# Substitutions in a minibinder against an Oceanobacillus sigma-70 region 2 protein

The target, an RNA polymerase sigma-70 region 2 domain-containing protein from Oceanobacillus: MREIRLCIIKQVKKGNRHAFKKLVQHYHQAVYRLCYILMGNKQMADDLAYDTFLHVYSHIHDYPLTNQKFSLWLYQLTIDLAQVQMDEEDFNEVSKCFLLEKCPEADIQGFLMHVSMKERLALILKSSNHLSIQEISEVLNTSKTETLTYLRQGREMLRDQLNQCSV

The starting minibinder, of 66 residues: MSRRVERRLRRLERRVKDEDSFIDAIAVLAGIFFALIGKGMSEEEARRIARRALRRLRRYLRRARR

Here is the predicted structure of the unmutated complex.
């Protein structure tokens, strides 16, 4: 994902509302993917995305202008806010969509709900947000080895689902 | 559905050559599904689009296996 220009971040730190609108427009899709994965439905994902960008506006002074890409700081913030809003046990639970069958109508949400939270986040951060293994590890606060394990296990679970839903 | 989304889906379908590329395509399709909802599309409509795309990806996988 291409980073927003540093000058825009500096203007948001100064309270420039137009710069903030540009920041939201630039990152909204990337953040929303995480929000939906974290919350499981549109209404709660909408709320988390709103809260995330509201927190950015209020706390962007805490973002150092060096050492870390703004996107990684933003993704960490998104995940942290979700964890605050939910029980730690709920955050790690795989079966949030427990109403789905073993082969849940072969829809995309059903495929992902059998993959653990950390595995889902790693897969999306890699495939859609284009993060490196090291960047994913930073966002998830995991070792490189743990990140590779999440990615491997997530891919294997999707492969298992493919074999179950052979038509 | 926008021409941009359809173009992304067609590009994704062309990448499916084996099980590994199909699995990678699933992750990308999930990202597209979430983005559609984030732009204001209802979950029901986004699910219909994703289900259709998933069926086409499976068809490409079967054809690649010959």
């Amino acid at each position: 994902m291409r980073e927003i220009r540093l000058c825009i971040i500096k203007q948001v730190k100064k309270g420039n509302r137009h710069a903030f609108k540009k920041l939201v427009q630039h990152y909204h899709q990337a953040v929303y993917r995480l929000c939906y994965i974290l919350m499981g439905n549109k209404q709660m994902a909408d709320d988390l995305a709103y809260d995330t960008f509201l927190h950015v506006y209020s706390h962007i002074h805490d973002y150092p202008l060096t050492n870390q890409k703004f996107s990684l700081w933003l993704y960490q913030l998104t995940i942290d806010l979700a964890q605050v809003q939910m029980d730690e046990e709920d955050f790690n639970e795989v079966s949030k969509c427990f109403l789905l069958e073993k082969c849940p109508e072969a829809d995309i949400q059903g495929f992902l709900m059998h993959v653990s939270m950390k595995e889902r986040l790693a897969l999306i951060l890699k495939s859609s947000n284009h993060l490196s293994i090291q960047e994913i590890s930073e966002v998830l606060n995991t070792s490189k080895t743990e990140t590779l394990t999440y990615l491997r296990q997530g891919r294997e679970m999707l492969r298992d689902q493919l074999n179950q839903c052979s038509v | 559905m926008s021409r941009r989304v359809e173009r992304r889906l067609r590009r994704l379908e062309r990448r499916v050559k084996d099980e590994d590329s199909f699995i990678d395509a699933i992750a990308v399709l999930a990202g597209i599904f979430f983005a559609l909802i984030g732009k204001g599309m209802s979950e029901e409509e986004a699910r219909r689009i994703a289900r259709r795309a998933l069926r086409r990806l499976r068809r490409y996988l079967r054809r690649a296996r010959r």

The site was largely helical. It ran from target Y32, R33, Y36 and K42, across a nonpolar stretch around I108, L112 and I124, to R155, L158, R159 and L162. The binder met it with its second and third helices.

All structures and binding outcomes described here were computed, not measured. Each mutant was made from the working design, the best so far, and was discarded unless it improved on it.

## F to Y at position 33

Binder F33 lay against target Y36 and I108. When it was changed to tyrosine, predicted binding was impaired. Y33 hydrogen-bonded to target Q109 but left Y36, suggesting that the hydroxyl drew the ring from a better position.

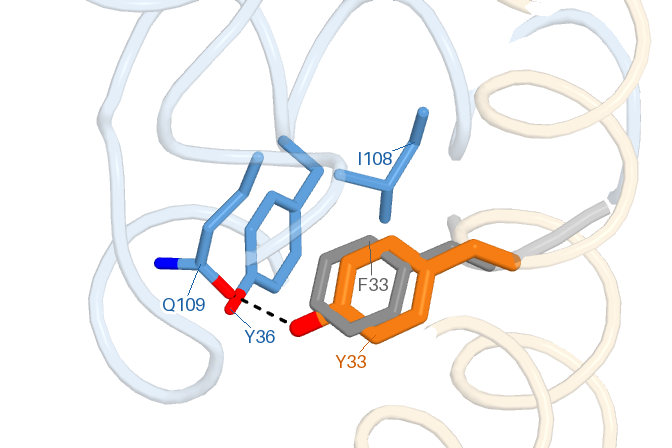
F to Y at position 33 beside target Y36, I108 and Q109, with the old side chain gray, the new one orange and target residues blue. Throughout, dashed lines are the polar contacts of just the one model drawn; the text goes by what most predictions agree on, which may be fewer bonds.

## V to G at position 28, G to I at position 31

Binder V28 grazed target S127 and S128, while G31 grazed R33, I124 and S128. With both substitutions, the target was predicted to find the binder a far looser partner. No reliable pose emerged, leaving the cause unclear.

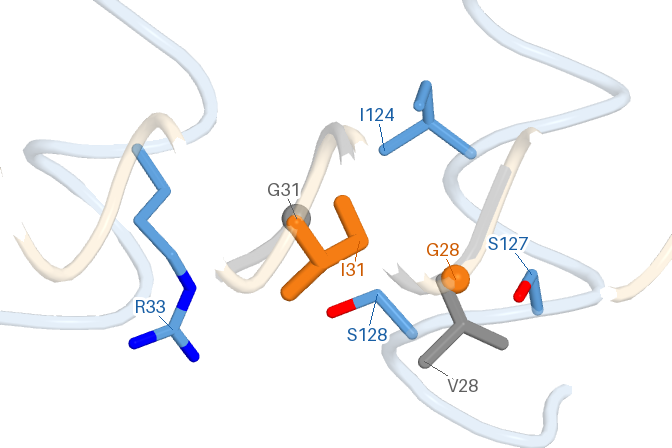
V to G at 28 and G to I at 31, near target I124, S127 and S128.

## D to E at position 20, A to D at position 35, I to V at position 37

Binder D20 paired with target R155 and R159, A35 touched Q29, and I37 rested on Y32, Y36 and K42. Predicted affinity turned out lower. D35 gained a salt bridge to target R33, but E20 lost R159 and V37 lost Y36, which may have outweighed it.

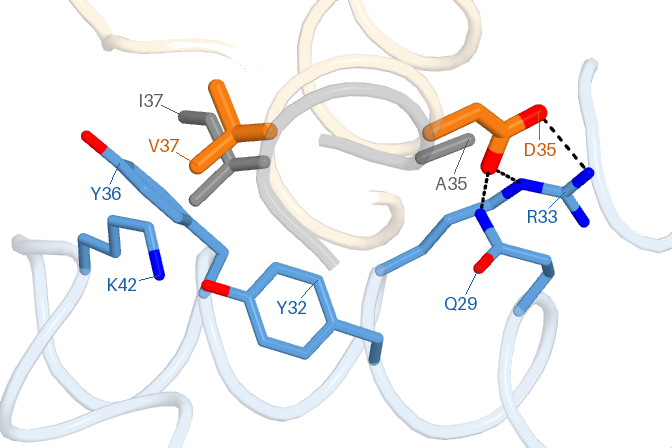
A to D at 35 and I to V at 37, near target Q29, R33 and Y36.

## L to Q at position 29, F to I at position 33, R to Q at position 51

Binder L29 and F33 covered target I108, and R51 formed salt bridges with E105 and D107. A large impairment of predicted binding followed the three substitutions. The mutant had no dependable pose, perhaps because the nonpolar cover over I108 was disrupted.

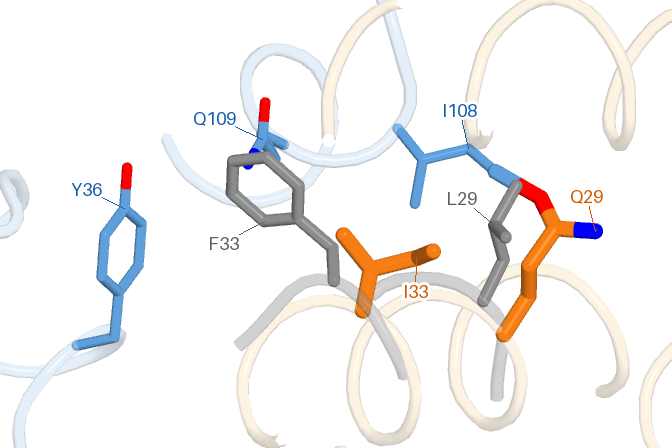
L to Q at 29 and F to I at 33, near target Y36 and I108.

## F to A at position 34, R to A at position 51

Binder F34 reached target R33, Y36, I37, L112 and I124, while R51 paired with E105 and D107. With alanine at both positions, the binder was predicted to be a much tighter partner, and this became the working design. A34 retained target R33 and Y36, and A51 only brushed A106. Lost contacts do not explain a gain; relief of crowding was possible, but neither substitution was tested alone.

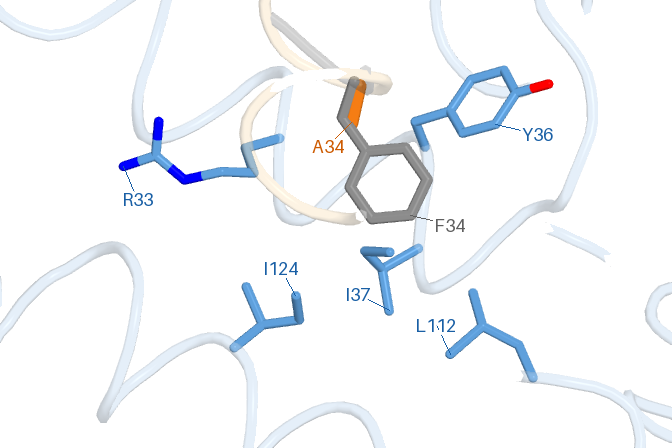
F to A at 34, among target R33, Y36, I37, L112 and I124.

## E to L at position 19, D to E at position 20, I to V at position 37

Binder E19 and D20 paired with target R159, D20 also held R155, and I37 lay on Y32, Y36 and K42. Computed affinity came out far lower, with no credible pose. Removing a negative charge beside the arginines may have contributed.

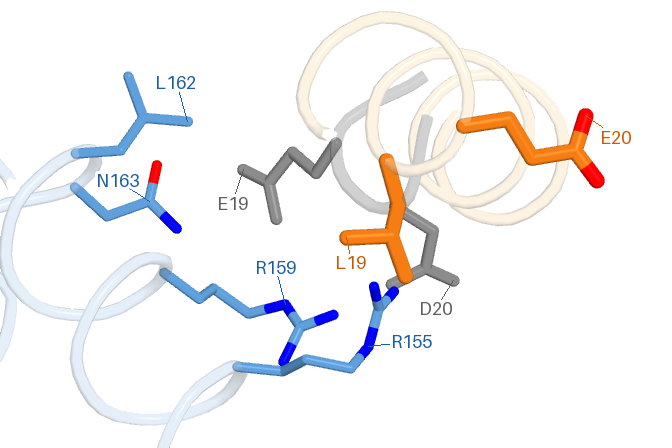
E to L at 19 and D to E at 20, overlaid on the earlier pose near target R155 and R159.

## E to M at position 43, R to F at position 47, L to Y at position 54

Binder E43 hydrogen-bonded to target Y36, R47 paired with D107, and L54 touched F111. The changes severely impaired predicted binding. M43 and F47 met target F98 and L99 instead, and Y54 moved to A106. Nonpolar side chains could not reproduce the polar links, which probably helped position the third helix.

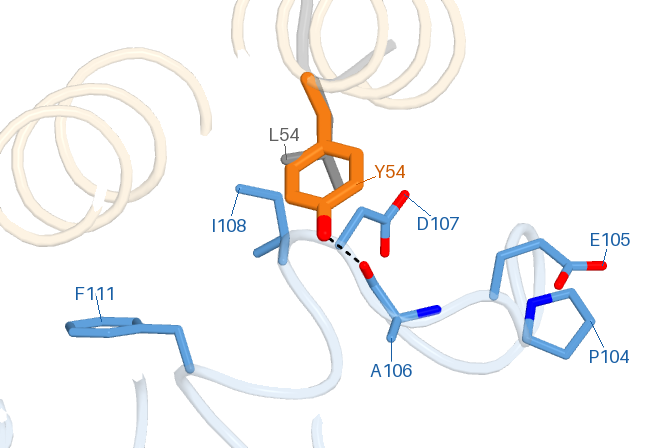
L to Y at 54, near target A106, D107 and F111.

## I to A at position 37, A to G at position 50

Binder I37 spanned target Y32, Y36 and K42, and A50 sat on I108. Once both were shortened, the modelled partnership was much looser. A37 reached only Y36, and G50 scarcely met I108. Thinner packing and glycine's poor helix propensity were plausible causes.

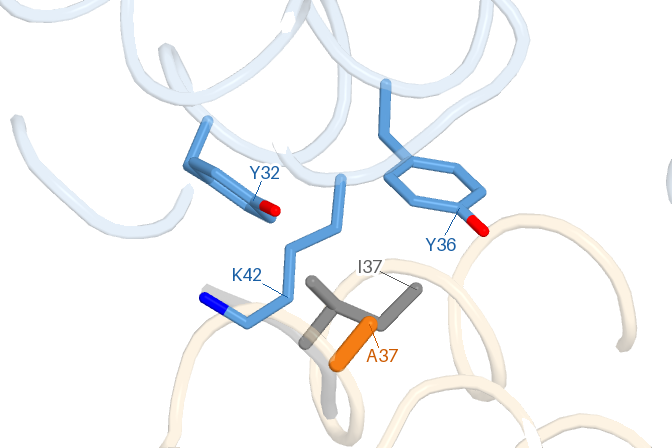
I to A at 37, beside target Y32, Y36 and K42.

## E to P at position 19, I to F at position 23

Binder E19 paired with target R159, and I23 nestled against R155, L158 and R159. Expected affinity proved far lower. P19 could form no salt bridge, F23 traded R155 for L162, and binder D20 lost its bonds to R155. Weaker engagement of the arginines was the likely cost.

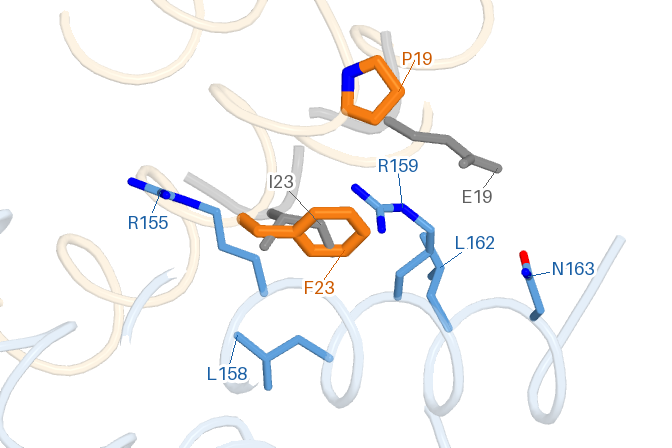
E to P at 19 and I to F at 23, near target R155, R159 and L162.

## A to W at position 27, G to Y at position 31, E to Q at position 43

Binder A27 and G31 lightly touched the surface around target I124 and S128, and E43 bonded to Y36. These substitutions brought a steep decline in predicted binding. W27 packed widely, including on target L112 and L123, and Y31 bonded to R33. However, Q43 lost its hydrogen bond and binder F33 left I108, so the large rings may have displaced their helix.

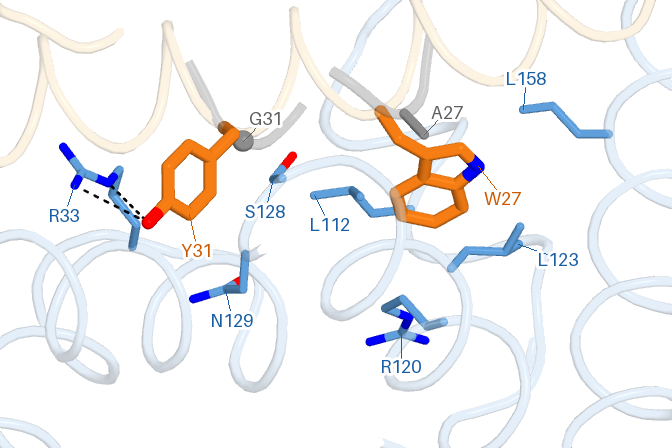
A to W at 27 and G to Y at 31, near target R33, L112, L123 and S128.

## I to V at position 23, I to V at position 37, A to Q at position 51

Binder I23 lay on target R155, L158 and R159, I37 on Y32, Y36 and K42, and A51 near A106. The mutant was predicted to hold the target far more loosely. Both valines kept their partners, Q51 touched little, and binder D20 lost a backbone hydrogen bond to R155. Such small differences did not explain the drop.

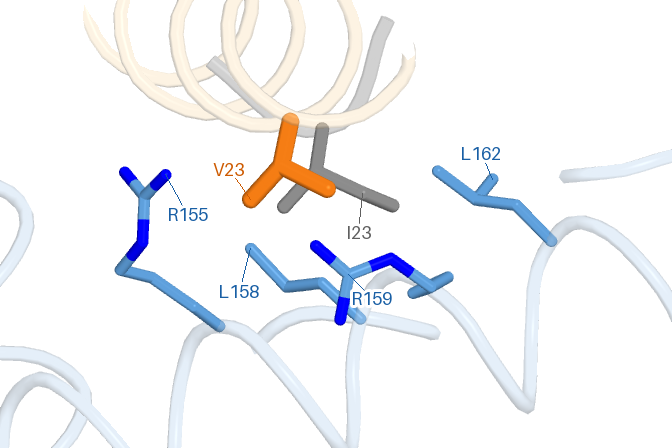
I to V at 23, beside target R155, L158 and R159.

## G to A at position 31, F to I at position 33, A to V at position 50

Binder G31 skimmed target R33, F33 contacted Y36, I108 and Q109, and A50 met I108. Modelled affinity turned out lower. A31 reached R33 and V50 kept I108, but I33 lost Q109. A branched side chain may have fitted there less well than a flat ring.

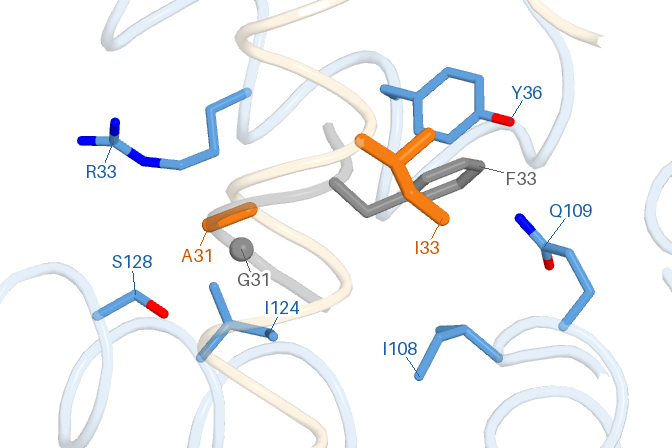
G to A at 31 and F to I at 33, near target R33, Y36, I108 and Q109.

## F to Y at position 22, V to G at position 28

Binder F22 rested on target L162, and V28 bordered S127 and S128. Changing both impaired predicted binding. Their contacts persisted, but binder D20 lost target R155 and binder R8 approached the like-charged target R33. Glycine may have loosened the helix.

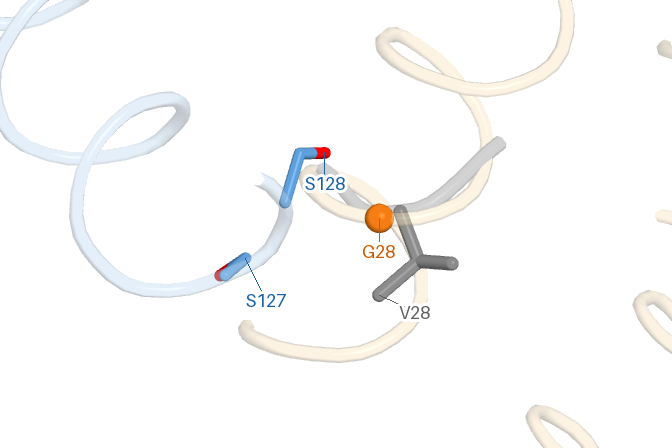
V to G at 28, beside target S127 and S128.

## I to A at position 26

Binder I26 leaned on target F111. With alanine in its place, the target was expected to find a tighter partner, and the mutant became the working design. A26 made little contact, and binder L29 and F33 left target I108. However, binder E19, A34 and L54 gained packing on target R159, I37 and L162, respectively, suggesting that the smaller residue let the helices reseat.

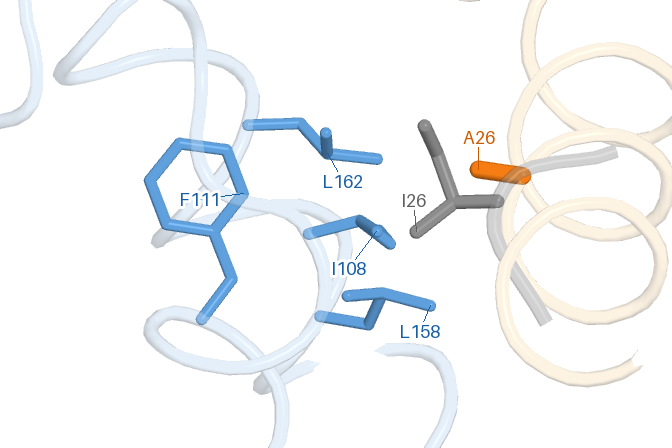
I to A at 26, near target I108, F111 and L162.

## D to G at position 24, E to R at position 43, R to I at position 58

Binder D24 paired with target R155, E43 bonded to Y36 and the K42 backbone, and R58 to the L162 backbone. Predicted affinity fell sharply, and no pose was trustworthy. The substitutions probably broke these polar links while placing a positive charge beside K42.

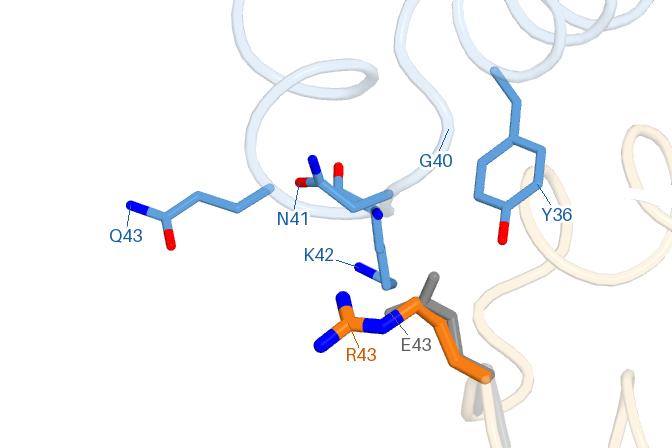
E to R at 43, overlaid on the earlier pose near target Y36, N41 and K42.

## F to Q at position 33

Binder F33 now had no stable target contact. Its change to glutamine greatly impaired predicted binding. The pose shifted, bringing Q33 onto target Y50 and pulling binder E19 and F22 off target R159 and L162. The ring may therefore have supported the binder's shape or seating even without steady contact.

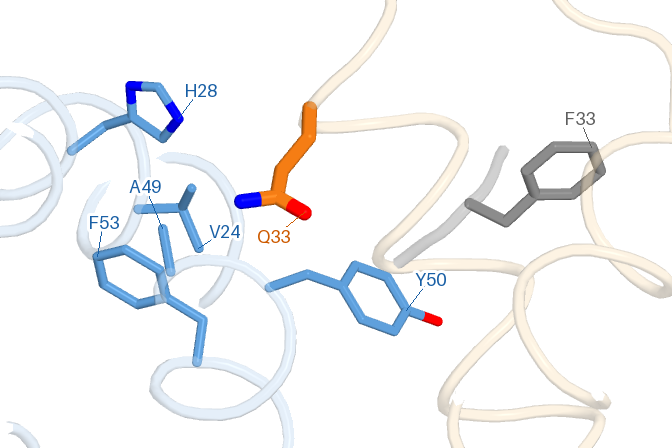
F to Q at 33 near target H28, Y50 and F53, with the old binder overlaid on the new pose.

## A to E at position 30, F to H at position 33

Binder A30 sat on target I108, while F33 lacked a steady partner. Together, the substitutions gave a far looser predicted partnership, without a convincing pose. A charge against I108 and a more polar ring were both plausible liabilities.

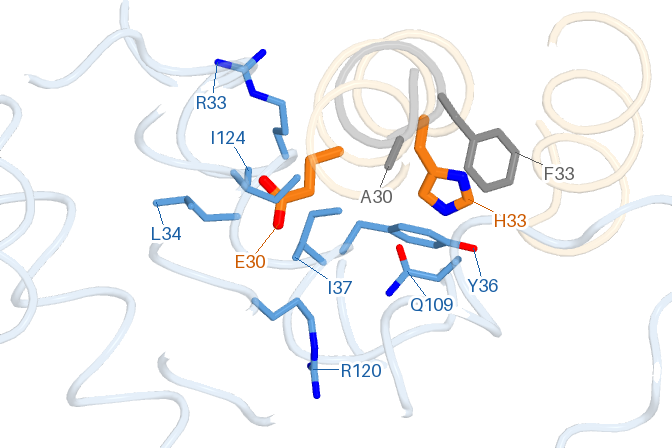
A to E at 30 and F to H at 33, overlaid on the earlier pose near target Y36, Q109 and I124.

## D to E at position 20, I to V at position 23, G to I at position 31

Binder D20 paired with target R155 and R159, I23 lay on these and L158, and G31 grazed R33 and S128. Computed affinity turned out higher, and this became the working design. E20 gave up the salt bridges, V23 kept its partners, and I31 packed on target I124, S127 and S128. Each substitution had appeared in a weaker mutant, so context evidently mattered. I31 may have benefited from retaining binder V28, or from the room beside target I124 that binder F34 had vacated.

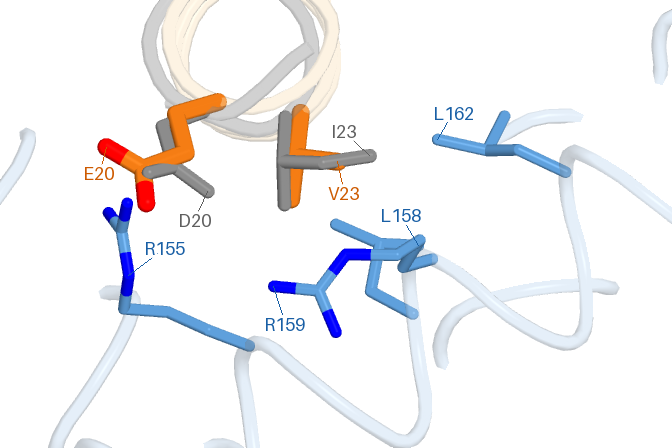
D to E at 20 and I to V at 23, near target R155, L158 and R159.

## R to Q at position 8, F to Q at position 33, I to V at position 37

Binder R8 had no lasting target contact, F33 again met Y36, I108 and Q109, and I37 lay on Y32, Y36 and K42. What followed was a heavy loss of predicted binding. Q8 and V37 had no steady partners, and Q33 strayed toward target Y50. The resemblance to the earlier glutamine mutant implicated position 33.

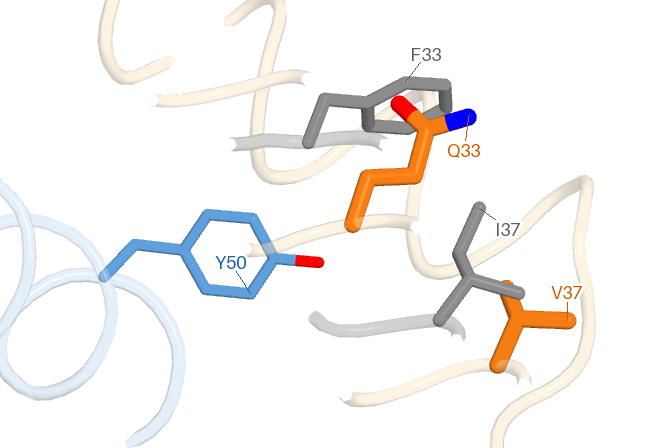
F to Q at 33 and I to V at 37, with target Y50 drawn and the old binder overlaid on the new pose.

## The final design and what the target favors

The best design overall: MSRRVERRLRRLERRVKDEESFVDAAAVLAIIFAALIGKGMSEEEARRIAARALRRLRRYLRRARR

It carried alanine at positions 26, 34 and 51, with E20, V23 and I31. It was predicted to bind far better than the start, through a confidently modelled interface.

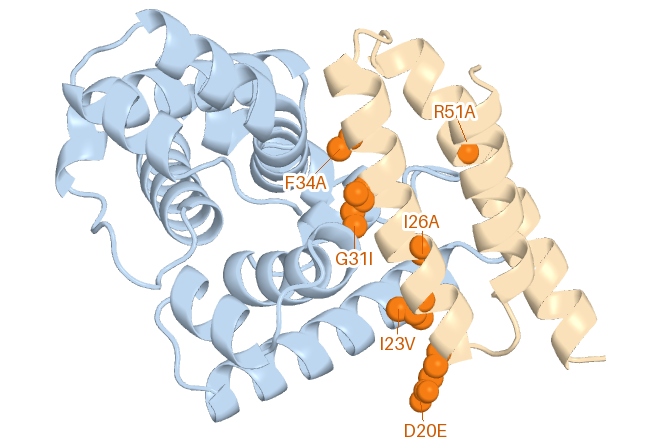
The final complex, with the target pale blue, the binder pale orange and side chains differing from the start as orange spheres.

The predictions favored a second helix with small residues along much of its contact face. Alanine at binder position 26 helped on its own, while A27, A30 and A34 fitted against target L123, I108 and Y36, respectively. Larger nonpolar residues belonged at particular places: F33 against target Y36, I108 and Q109, I37 against Y32, Y36 and K42, and, in this setting, I31 against I124. Valine sufficed at position 23, beside target L158, and binder F22 and L54 covered target L162.

The favored designs also kept polar links around this core: binder D24 to target R155, E43 to Y36 and K42, R47 to D107, and R58 to the L162 backbone. None was tested alone, and the salt bridges from positions 19, 20 and 51 were absent from the best design.

The predictions argued most clearly against polar replacements for binder F33. On the weaker evidence of combined substitutions, they also disfavored shortening I37, replacing E19 or E43, introducing glycine into the helices, burying a charge at position 30, and placing large rings at 23, 27 or 31.